Mutating a minibinder against a Pam3 plug gp18 domain protein

The starting design is a helical minibinder of 87 residues that lays its first two helices against a cyanophage baseplate Pam3 plug gp18 domain-containing protein from Pasteurellaceae. All structures and outcomes here are computed predictions, and none is a laboratory measurement.

Target sequence, possibly one domain of the protein: MFTIQLANKNDFITEVNFDDEVFFLHFSWNDTLSFWTLAIENAYNDELASNIVLLPNRPLIEPIRREALPLGELIIVREDNQQIIGRDDFVSGQATLIYIEVDDELPFFA

Starting design: PSEEELVENLLIPLKQFDYYYEEENEENGSGPWRMSEEEMRYFARMLIEKLKQNGVTKLSPESIERMRRELPGSEILEEFLEFLEQQ

Predicted starting complex, target first:
Amino acid sequence: MFTIQLANKNDFITEVNFDDEVFFLHFSWNDTLSFWTLAIENAYNDELASNIVLLPNRPLIEPIRREALPLGELIIVREDNQQIIGRDDFVSGQATLIYIEVDDELPFFA
Amino acid sequence: PSEEELVENLLIPLKQFDYYYEEENEENGSGPWRMSEEEMRYFARMLIEKLKQNGVTKLSPESIERMRRELPGSEILEEFLEFLEQQ
């Protein structure tokens, strides 16, 4: 598993390598209702998923699982009891985005 | 922002909460990641506070009908609407 670094911006795209496959992650802060969303594109810029709300301590891909999505899992680890992810929580280190590779074991809270 | 725009933004998290509720649907691969009643109420409260900050304390019947059409049979939506009415 490895950590994904998020930019300190309201809207950005980052390239990731998941299980030897390239994806693009598009992060957007919804300033109207104060939540983060994620969209996932494959290496050819085909949209695989959109409007994934970033929620802590639960799988983000499994609820929308389909063939073309990354084979592993995305999860946001947050050790406090907060149920939401604030605008600055990644930059501050209060929340951490992790990719669990397909050959890794799932976290014990799965 | 218009009420229509606010509704579009509200549907995003409500639809995702509905996915986490579908624990017993084997075809979706849903696991034990079900959203608890406490978590739903916490997030709903945050959404309602943001609606108030945008000058919206009540949704029109047209907006509610649209949300029900977009999320048919959603227990999460109905809990949200009930909670919004209590505010």
């Amino acid at each position: 598993m490895f950590t994904i670094q998020l930019a300190n911006k309201n809207d950005f795209i980052t390239e990731v390598n998941f299980d030897d496959e390239v994806f693009f992650l598009h992060f957007s802060w919804n300033d109207t209702l104060s939540f983060w969303t994620l969209a996932i594109e494959n290496a050819y810029n085909d949209e695989l998923a959109s409007n994934i709300v970033l929620l802590p301590n639960r799988p983000l891909i499994e609820p929308i699982r389909r063939e073309a999505l990354p084979l592993g899992e995305l999860i946001i680890v947050r050790e406090d009891n907060q149920q939401i992810i604030g605008r600055d929580d990644f930059v501050s280190g209060q929340a951490t985005l992790i990719y669990i590779e397909v050959d890794d074991e799932l976290p014990f809270f799965a | 922002p218009s009420e229509e725009e606010l509704v579009e933004n509200l549907l995003i998290p409500l639809k995702q909460f509905d996915y986490y509720y579908e624990e017993e649907n084997e075809e979706n691969g849903s696991g034990p990641w079900r959203m608890s009643e406490e978590e739903m109420r916490y997030f709903a409260r945050m959404l309602i506070e943001k609606l108030k900050q945008n000058g919206v304390t009540k949704l029109s019947p047209e907006s509610i009908e649209r949300m029900r059409r977009e999320l048919p049979g959603s227990e999460i939506l109905e809990e949200f609407l009930e909670f919004l009415e209590q505010q």

On binder helix 1, N9 hydrogen bonds to target N30, while I12, P13, Q16, F17 and Y20 cover a mostly nonpolar stretch that includes target F35, V53 and L55. Target L33, on a loop, meets binder N9, L10, L47 and K50. Binder W33, between the helices, lies against target R58 and P59. On helix 2, E39 forms a salt bridge with target R58, and Y42 and F43 rest on target I84. This design is the first parent, and a candidate replaces the parent only if predicted binding improves.

The first candidate has E to I at position 39, K to M at position 50 and L to F at position 51. Predicted binding is greatly reduced, and the binder cannot be placed reliably. Nonpolar side chains cannot keep E39's salt bridge to target R58 or K50's hydrogen bond to target S34. Either loss may matter, as may the added bulk at position 51, which only grazes target L33 in the parent.

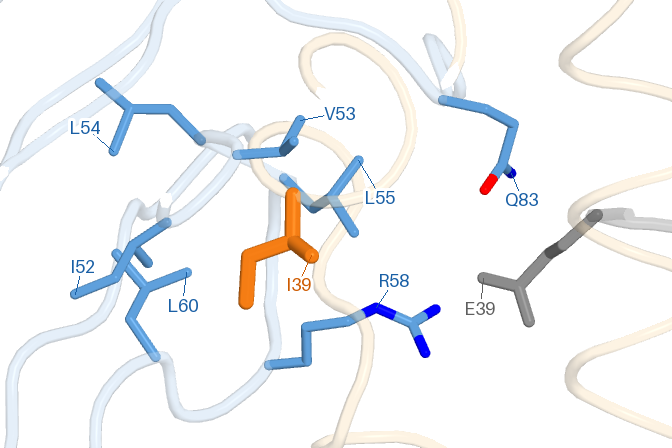
E to I at position 39, laid onto the parent's pose, with the old side chain gray, the new one orange and target residues including L55, R58 and Q83 blue. Only one of the repeated predictions is pictured each time, with dashes for its possible hydrogen bonds; only those that persist from model to model count as bonds in the text.

The next candidate has Q to K at position 16, N to D at position 28 and R to M at position 34. It is expected to be a much weaker binder and has no dependable pose. In the parent, Q16 touches target I52 and V53 and hydrogen bonds to the V53 backbone, whereas N28 has no lasting contact and R34 only brushes target R58. A charged lysine may suit that nonpolar spot poorly, though it is not tested alone.

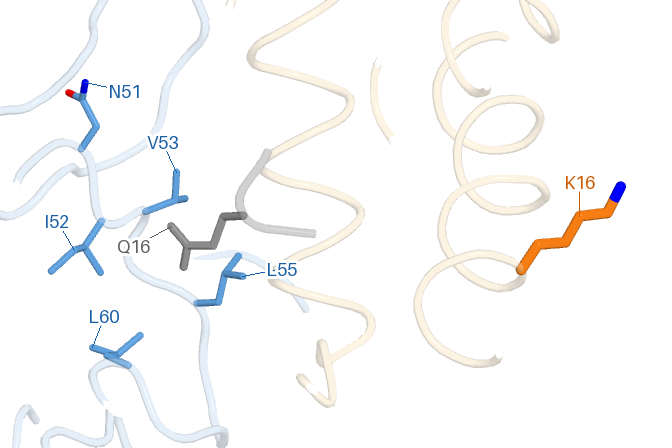
Q to K at position 16, laid onto the parent's pose near target N51, I52 and V53.

With W to L at position 33, predicted binding is essentially unchanged. Leucine still touches target P59 but gives up tryptophan's contacts with target R58 and F109, including a backbone hydrogen bond to R58. The large ring appears dispensable here.

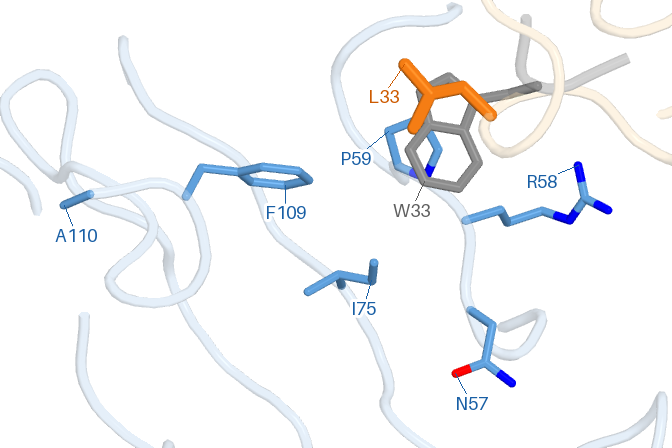
W to L at position 33, beside target R58, P59 and F109.

Another candidate combines L to A at position 10, G to P at position 29 and Y to F at position 42. Predicted binding is sharply reduced, leaving the pose uncertain. Alanine shortens a side chain that reaches target L33, proline restricts a loop with a flexible glycine, and phenylalanine removes a hydroxyl near target Q83 and I84. Their effects cannot be separated.

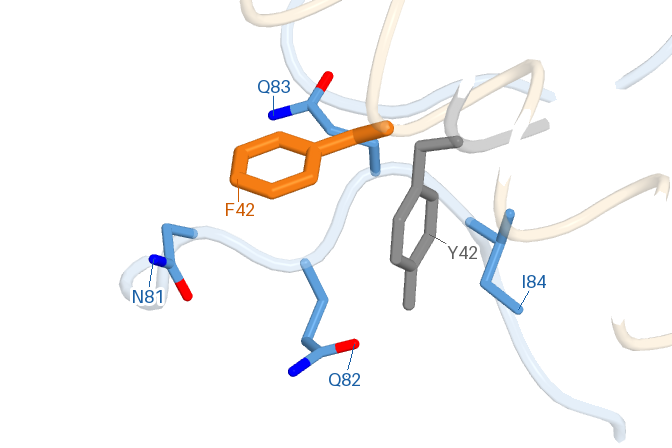
Y to F at position 42, beside target Q83 and I84.

Changing P to A at position 1, I to A at position 12 and G to S at position 29 reduces predicted binding. I12 spans target F35 and N51, but alanine reaches only N51, and binder N9 also loses its hydrogen bond to target N30. Positions 1 and 29 have little or no contact before or after, so poorer coverage of the target's aromatic ring is one plausible cause.

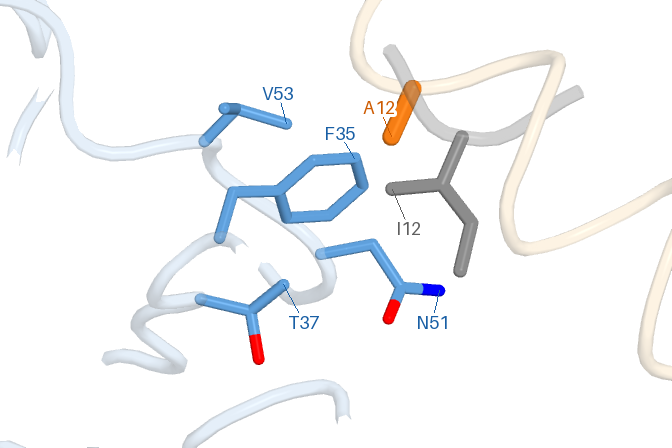
I to A at position 12, beside target F35 and N51.

The candidate with only L to M at position 47 is expected to be a weaker binder. Leucine sits against target L33, while methionine scarcely meets it. Both are hydrophobic, which suggests that leucine's branched shape is what fits.

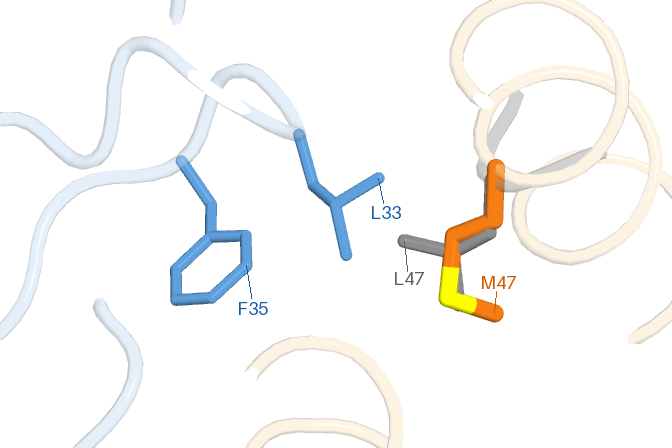
L to M at position 47, beside target L33 and F35.

Next come I to Y at position 12, N to H at position 28 and E to D at position 39. Predicted binding is greatly reduced, and no trustworthy pose emerges. Tyrosine may be too large for isoleucine's place by target F35 and N51, and the shorter aspartate may struggle to reach target R58. Position 28 has no stable contact to lose.

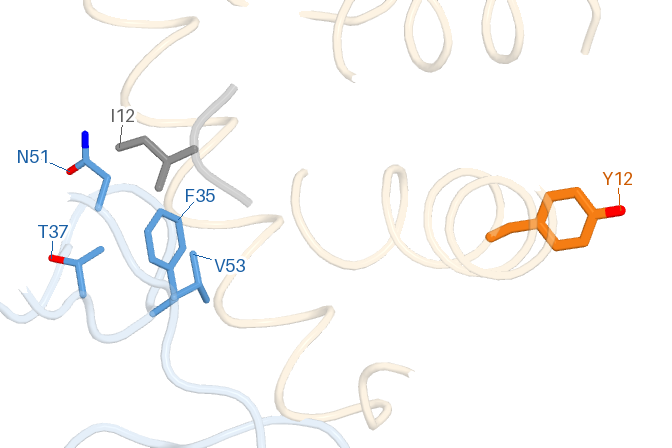
I to Y at position 12, laid onto the parent's pose near target F35 and N51.

The mutation W to F at position 33 leaves predicted binding about the same. Like leucine, phenylalanine keeps target P59 and lets go of target R58 and F109. A medium-sized hydrophobic side chain seems sufficient, and the parent stays as it is.

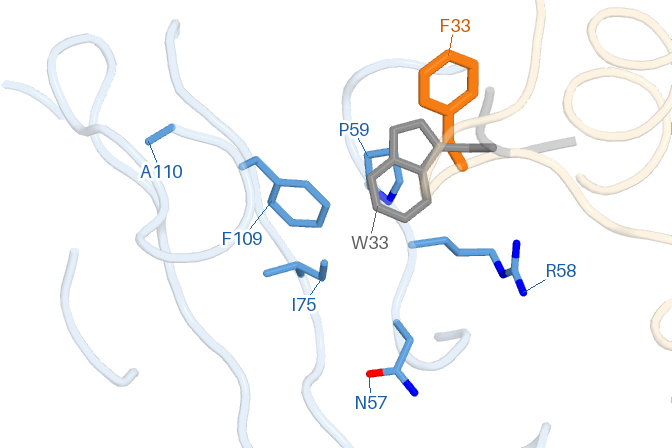
W to F at position 33, beside target R58, P59 and F109.

With N to D at position 9, predicted binding is improved. Aspartate keeps the hydrogen bond to target N30 and the contact with target L33, adds a hydrogen bond to target T32 and fits against both polar residues. Its carboxylate probably suits these donors better than an amide does. Elsewhere, binder S36 and Y42 gain hydrogen bonds to target Q83 and S34, while W33 loses its bond to target R58. D9 is carried forward in the new parent.

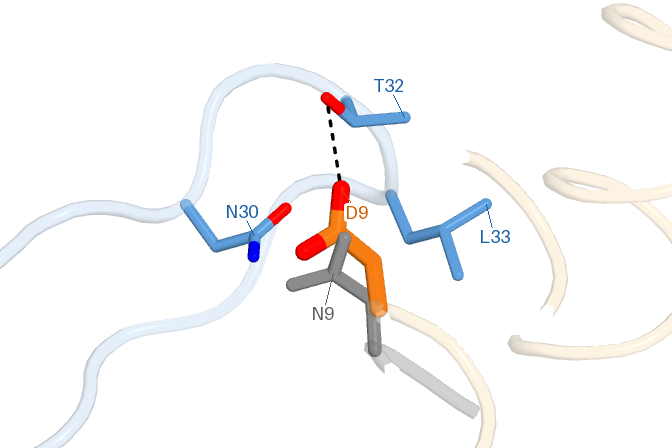
N to D at position 9, beside target N30, T32 and L33.

The following candidate has P to V at position 13, N to Q at position 54 and L to V at position 77. Predicted binding is roughly unchanged, so none is kept. V13 meets target F35 as proline does, Q54 newly reaches target T32, and position 77 stays off the interface. The binder shifts, with Y20 gaining target L55 and R58 as D9 loses target T32, so gains and losses may cancel.

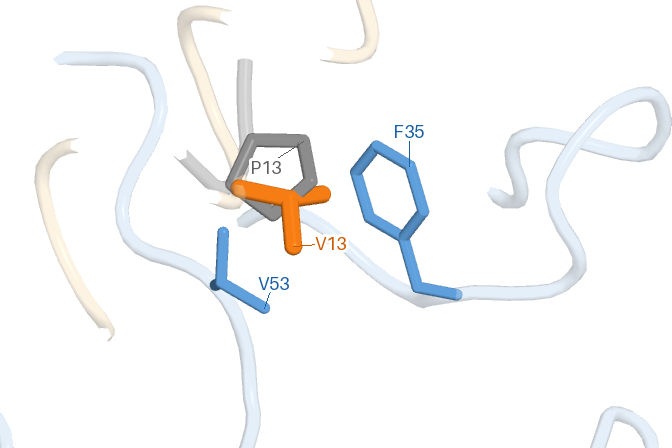
P to V at position 13, beside target F35 and V53.

A candidate with E to A at position 24, F to Y at position 43 and K to R at position 50 is expected to be a far weaker binder. The pose moves, and position 43 trades target F35 for L55 and a hydrogen bond to the target Q83 backbone. Position 50 slides from target T32 to L33, and position 24 remains out of contact. Binder D9 loses its hydrogen bonds to target N30 and T32, which may outweigh the gains.

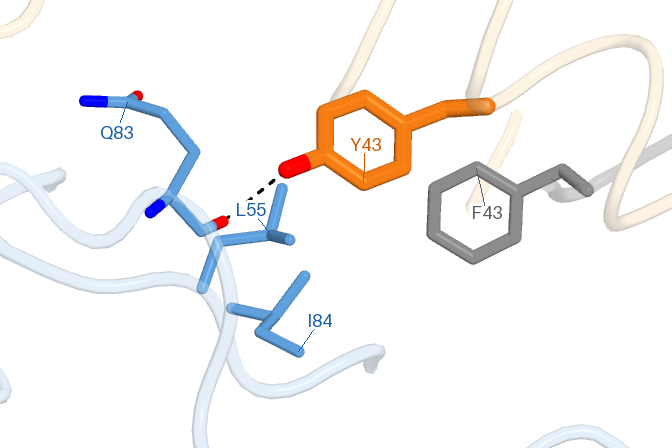
F to Y at position 43, near target L55, Q83 and I84, with the parent laid onto the new pose.

Combining M to L at position 35, Y to F at position 42 and F to Y at position 43 improves predicted binding. In a shifted pose, Y43 again leaves target F35 for L55 and hydrogen bonds to the target Q83 backbone, something a phenylalanine side chain cannot do. F42 gives up tyrosine's bond to the target S34 backbone and lies against target Q83 and I84, while L35 just comes within reach of target R58. Binder L6 also gains target L33. F42 and Y43 each appear in an earlier losing candidate, so their value may depend on context. All three mutations join D9 in the parent.

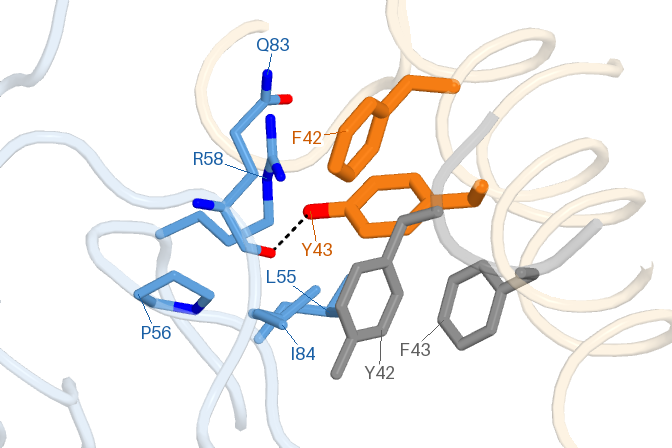
F to Y at position 43 and Y to F at position 42, near target L55, Q83 and I84, with the previous parent laid onto the new pose.

With L to Y at position 6, K to R at position 50 and N to Q at position 54, predicted binding is greatly reduced. The binder moves, so position 6 leaves target L33, position 50 swaps target L33 and S34 for N51, and position 54 loses its hydrogen bond to the target T32 backbone. Binder D9 loses its bond to target N30 and lands near target E47, where like charges probably repel.

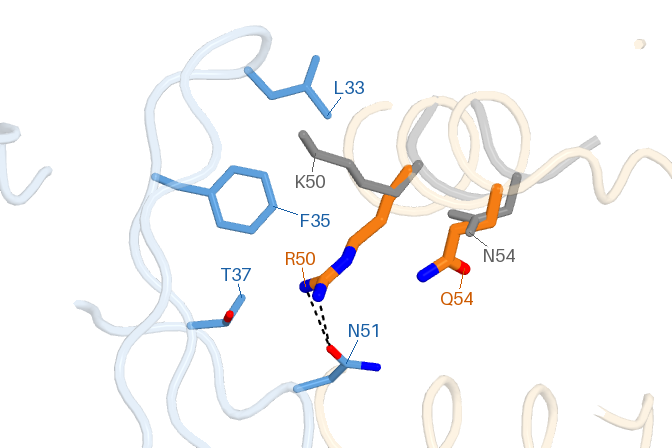
K to R at position 50 and N to Q at position 54, with target L33, F35 and N51 and the parent laid onto the new pose.

On its own, K to R at position 50 is expected to give a much weaker binder. Both side chains lie against target L33 and S34, but lysine's hydrogen bond to S34 gives way to bonds with the backbone of both residues. Binder D9 loses target L33 and I12 loses target F35, while Y20 gains target R58. Arginine may unsettle helix 1 in this setting, but its own contacts do not explain so large a drop.

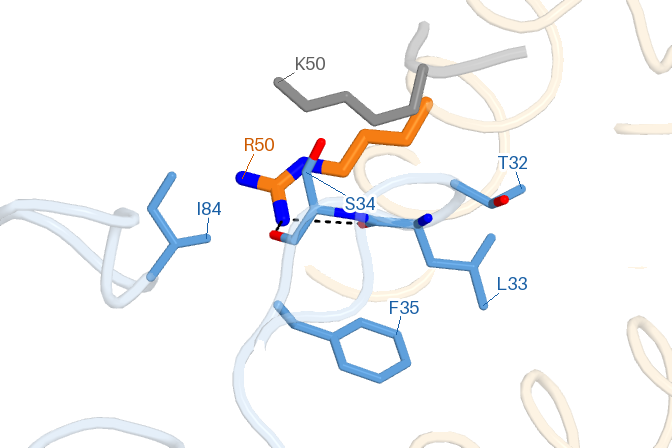
K to R at position 50, beside target T32, L33 and S34.

Another candidate has K to R at position 50, N to Q at position 54 and L to V at position 77. It is expected to be a stronger binder and becomes the parent. R50 makes the same contacts as it does alone. Q54 keeps asparagine's hydrogen bond to the target T32 backbone and also rests against that residue, and binder Y20 gains target R58. Position 77, on helix 4, still has no lasting contact. Q54, V77 or both apparently make arginine acceptable, although the contacts do not show how.

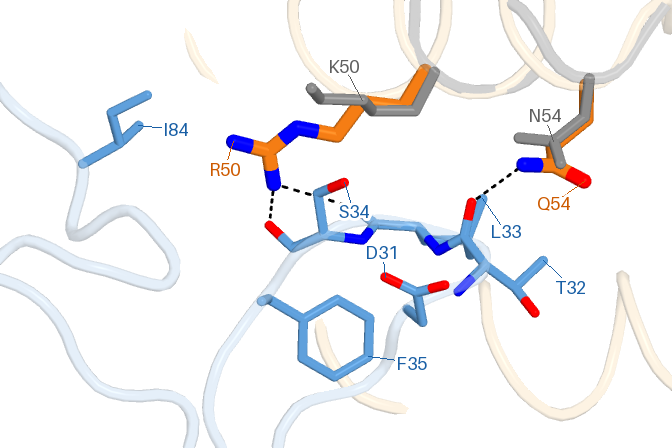
K to R at position 50 and N to Q at position 54, beside target T32, L33 and S34.

After N to M at position 28, predicted binding is about unchanged, and the mutation is not kept. Neither side chain holds a contact with the target. Elsewhere, binder F17 gains target V53 while Y20 loses target R58.

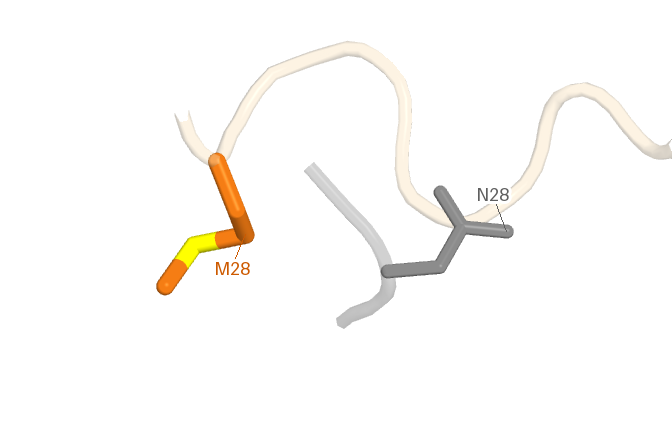
N to M at position 28, with the parent laid onto the new pose and no target residue near enough to draw.

With L to F at position 6, P to A at position 32 and L to Y at position 35, predicted binding is strongly reduced. As the pose shifts, position 6 loses target L33, and position 32 loses target P59, F109 and its backbone hydrogen bond to target R58. Y35 settles against target L55 and R58, where leucine only skims R58, but binder F17 loses L55. The new tyrosine contacts apparently cannot offset these losses.

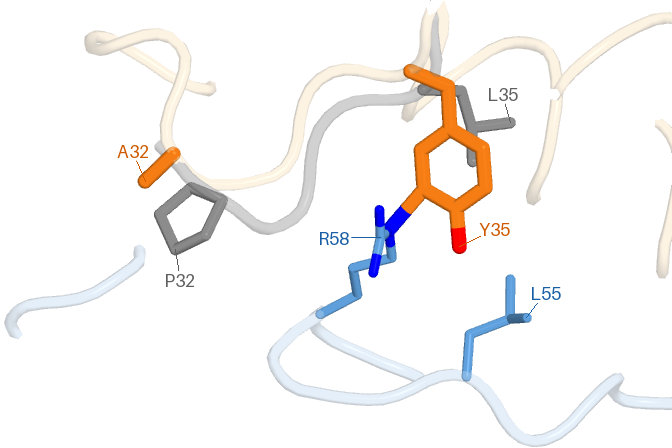
P to A at position 32 and L to Y at position 35, near target L55 and R58, with the parent laid onto the new pose.

The best design overall carries D9, L35, F42, Y43, R50, Q54 and V77. It is expected to be a much stronger binder than the starting design, and its interface is predicted with confidence.

Final design: PSEEELVEDLLIPLKQFDYYYEEENEENGSGPWRLSEEEMRFYARMLIERLKQQGVTKLSPESIERMRRELPGSEIVEEFLEFLEQQ

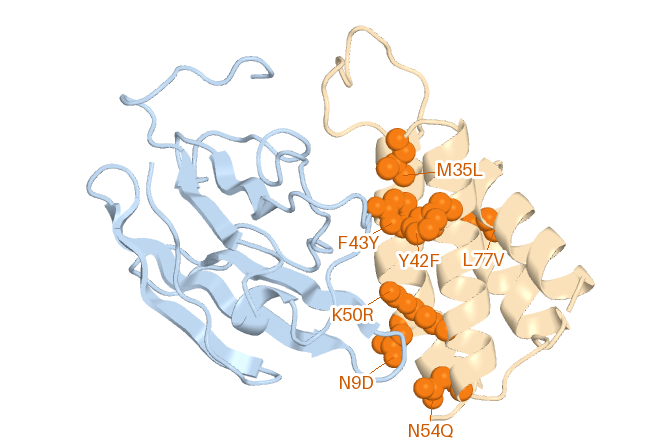
The whole final complex, with the target pale blue, the binder pale orange and side chains that differ from the start as orange spheres.

The predictions favor a binder that covers the target's hydrophobic residues with well-fitted nonpolar side chains. Binder L6 and L10 meet target L33, I12 and P13 meet target F35, and the rings of F17, Y20, F42 and Y43 cover target L55 and I84. Around these, they favor polar partners: aspartate at position 9 for target N30, glutamine at position 16 for the target V53 backbone, glutamate at position 39 for target R58 and tyrosine at position 43 for the target Q83 backbone. Of these, only aspartate is supported by a single mutation. Backbone hydrogen bonds from binder positions 32 to 34 also hold target R58, though the starting design tolerates a smaller hydrophobic side chain at position 33.

The predictions disfavor methionine at position 47, and they favor arginine at position 50 only in the company of Q54 and V77. Candidates with several mutations also argue, less directly, against aromatic rings at position 6, much smaller or larger side chains at position 12, lysine at position 16 and replacing E39.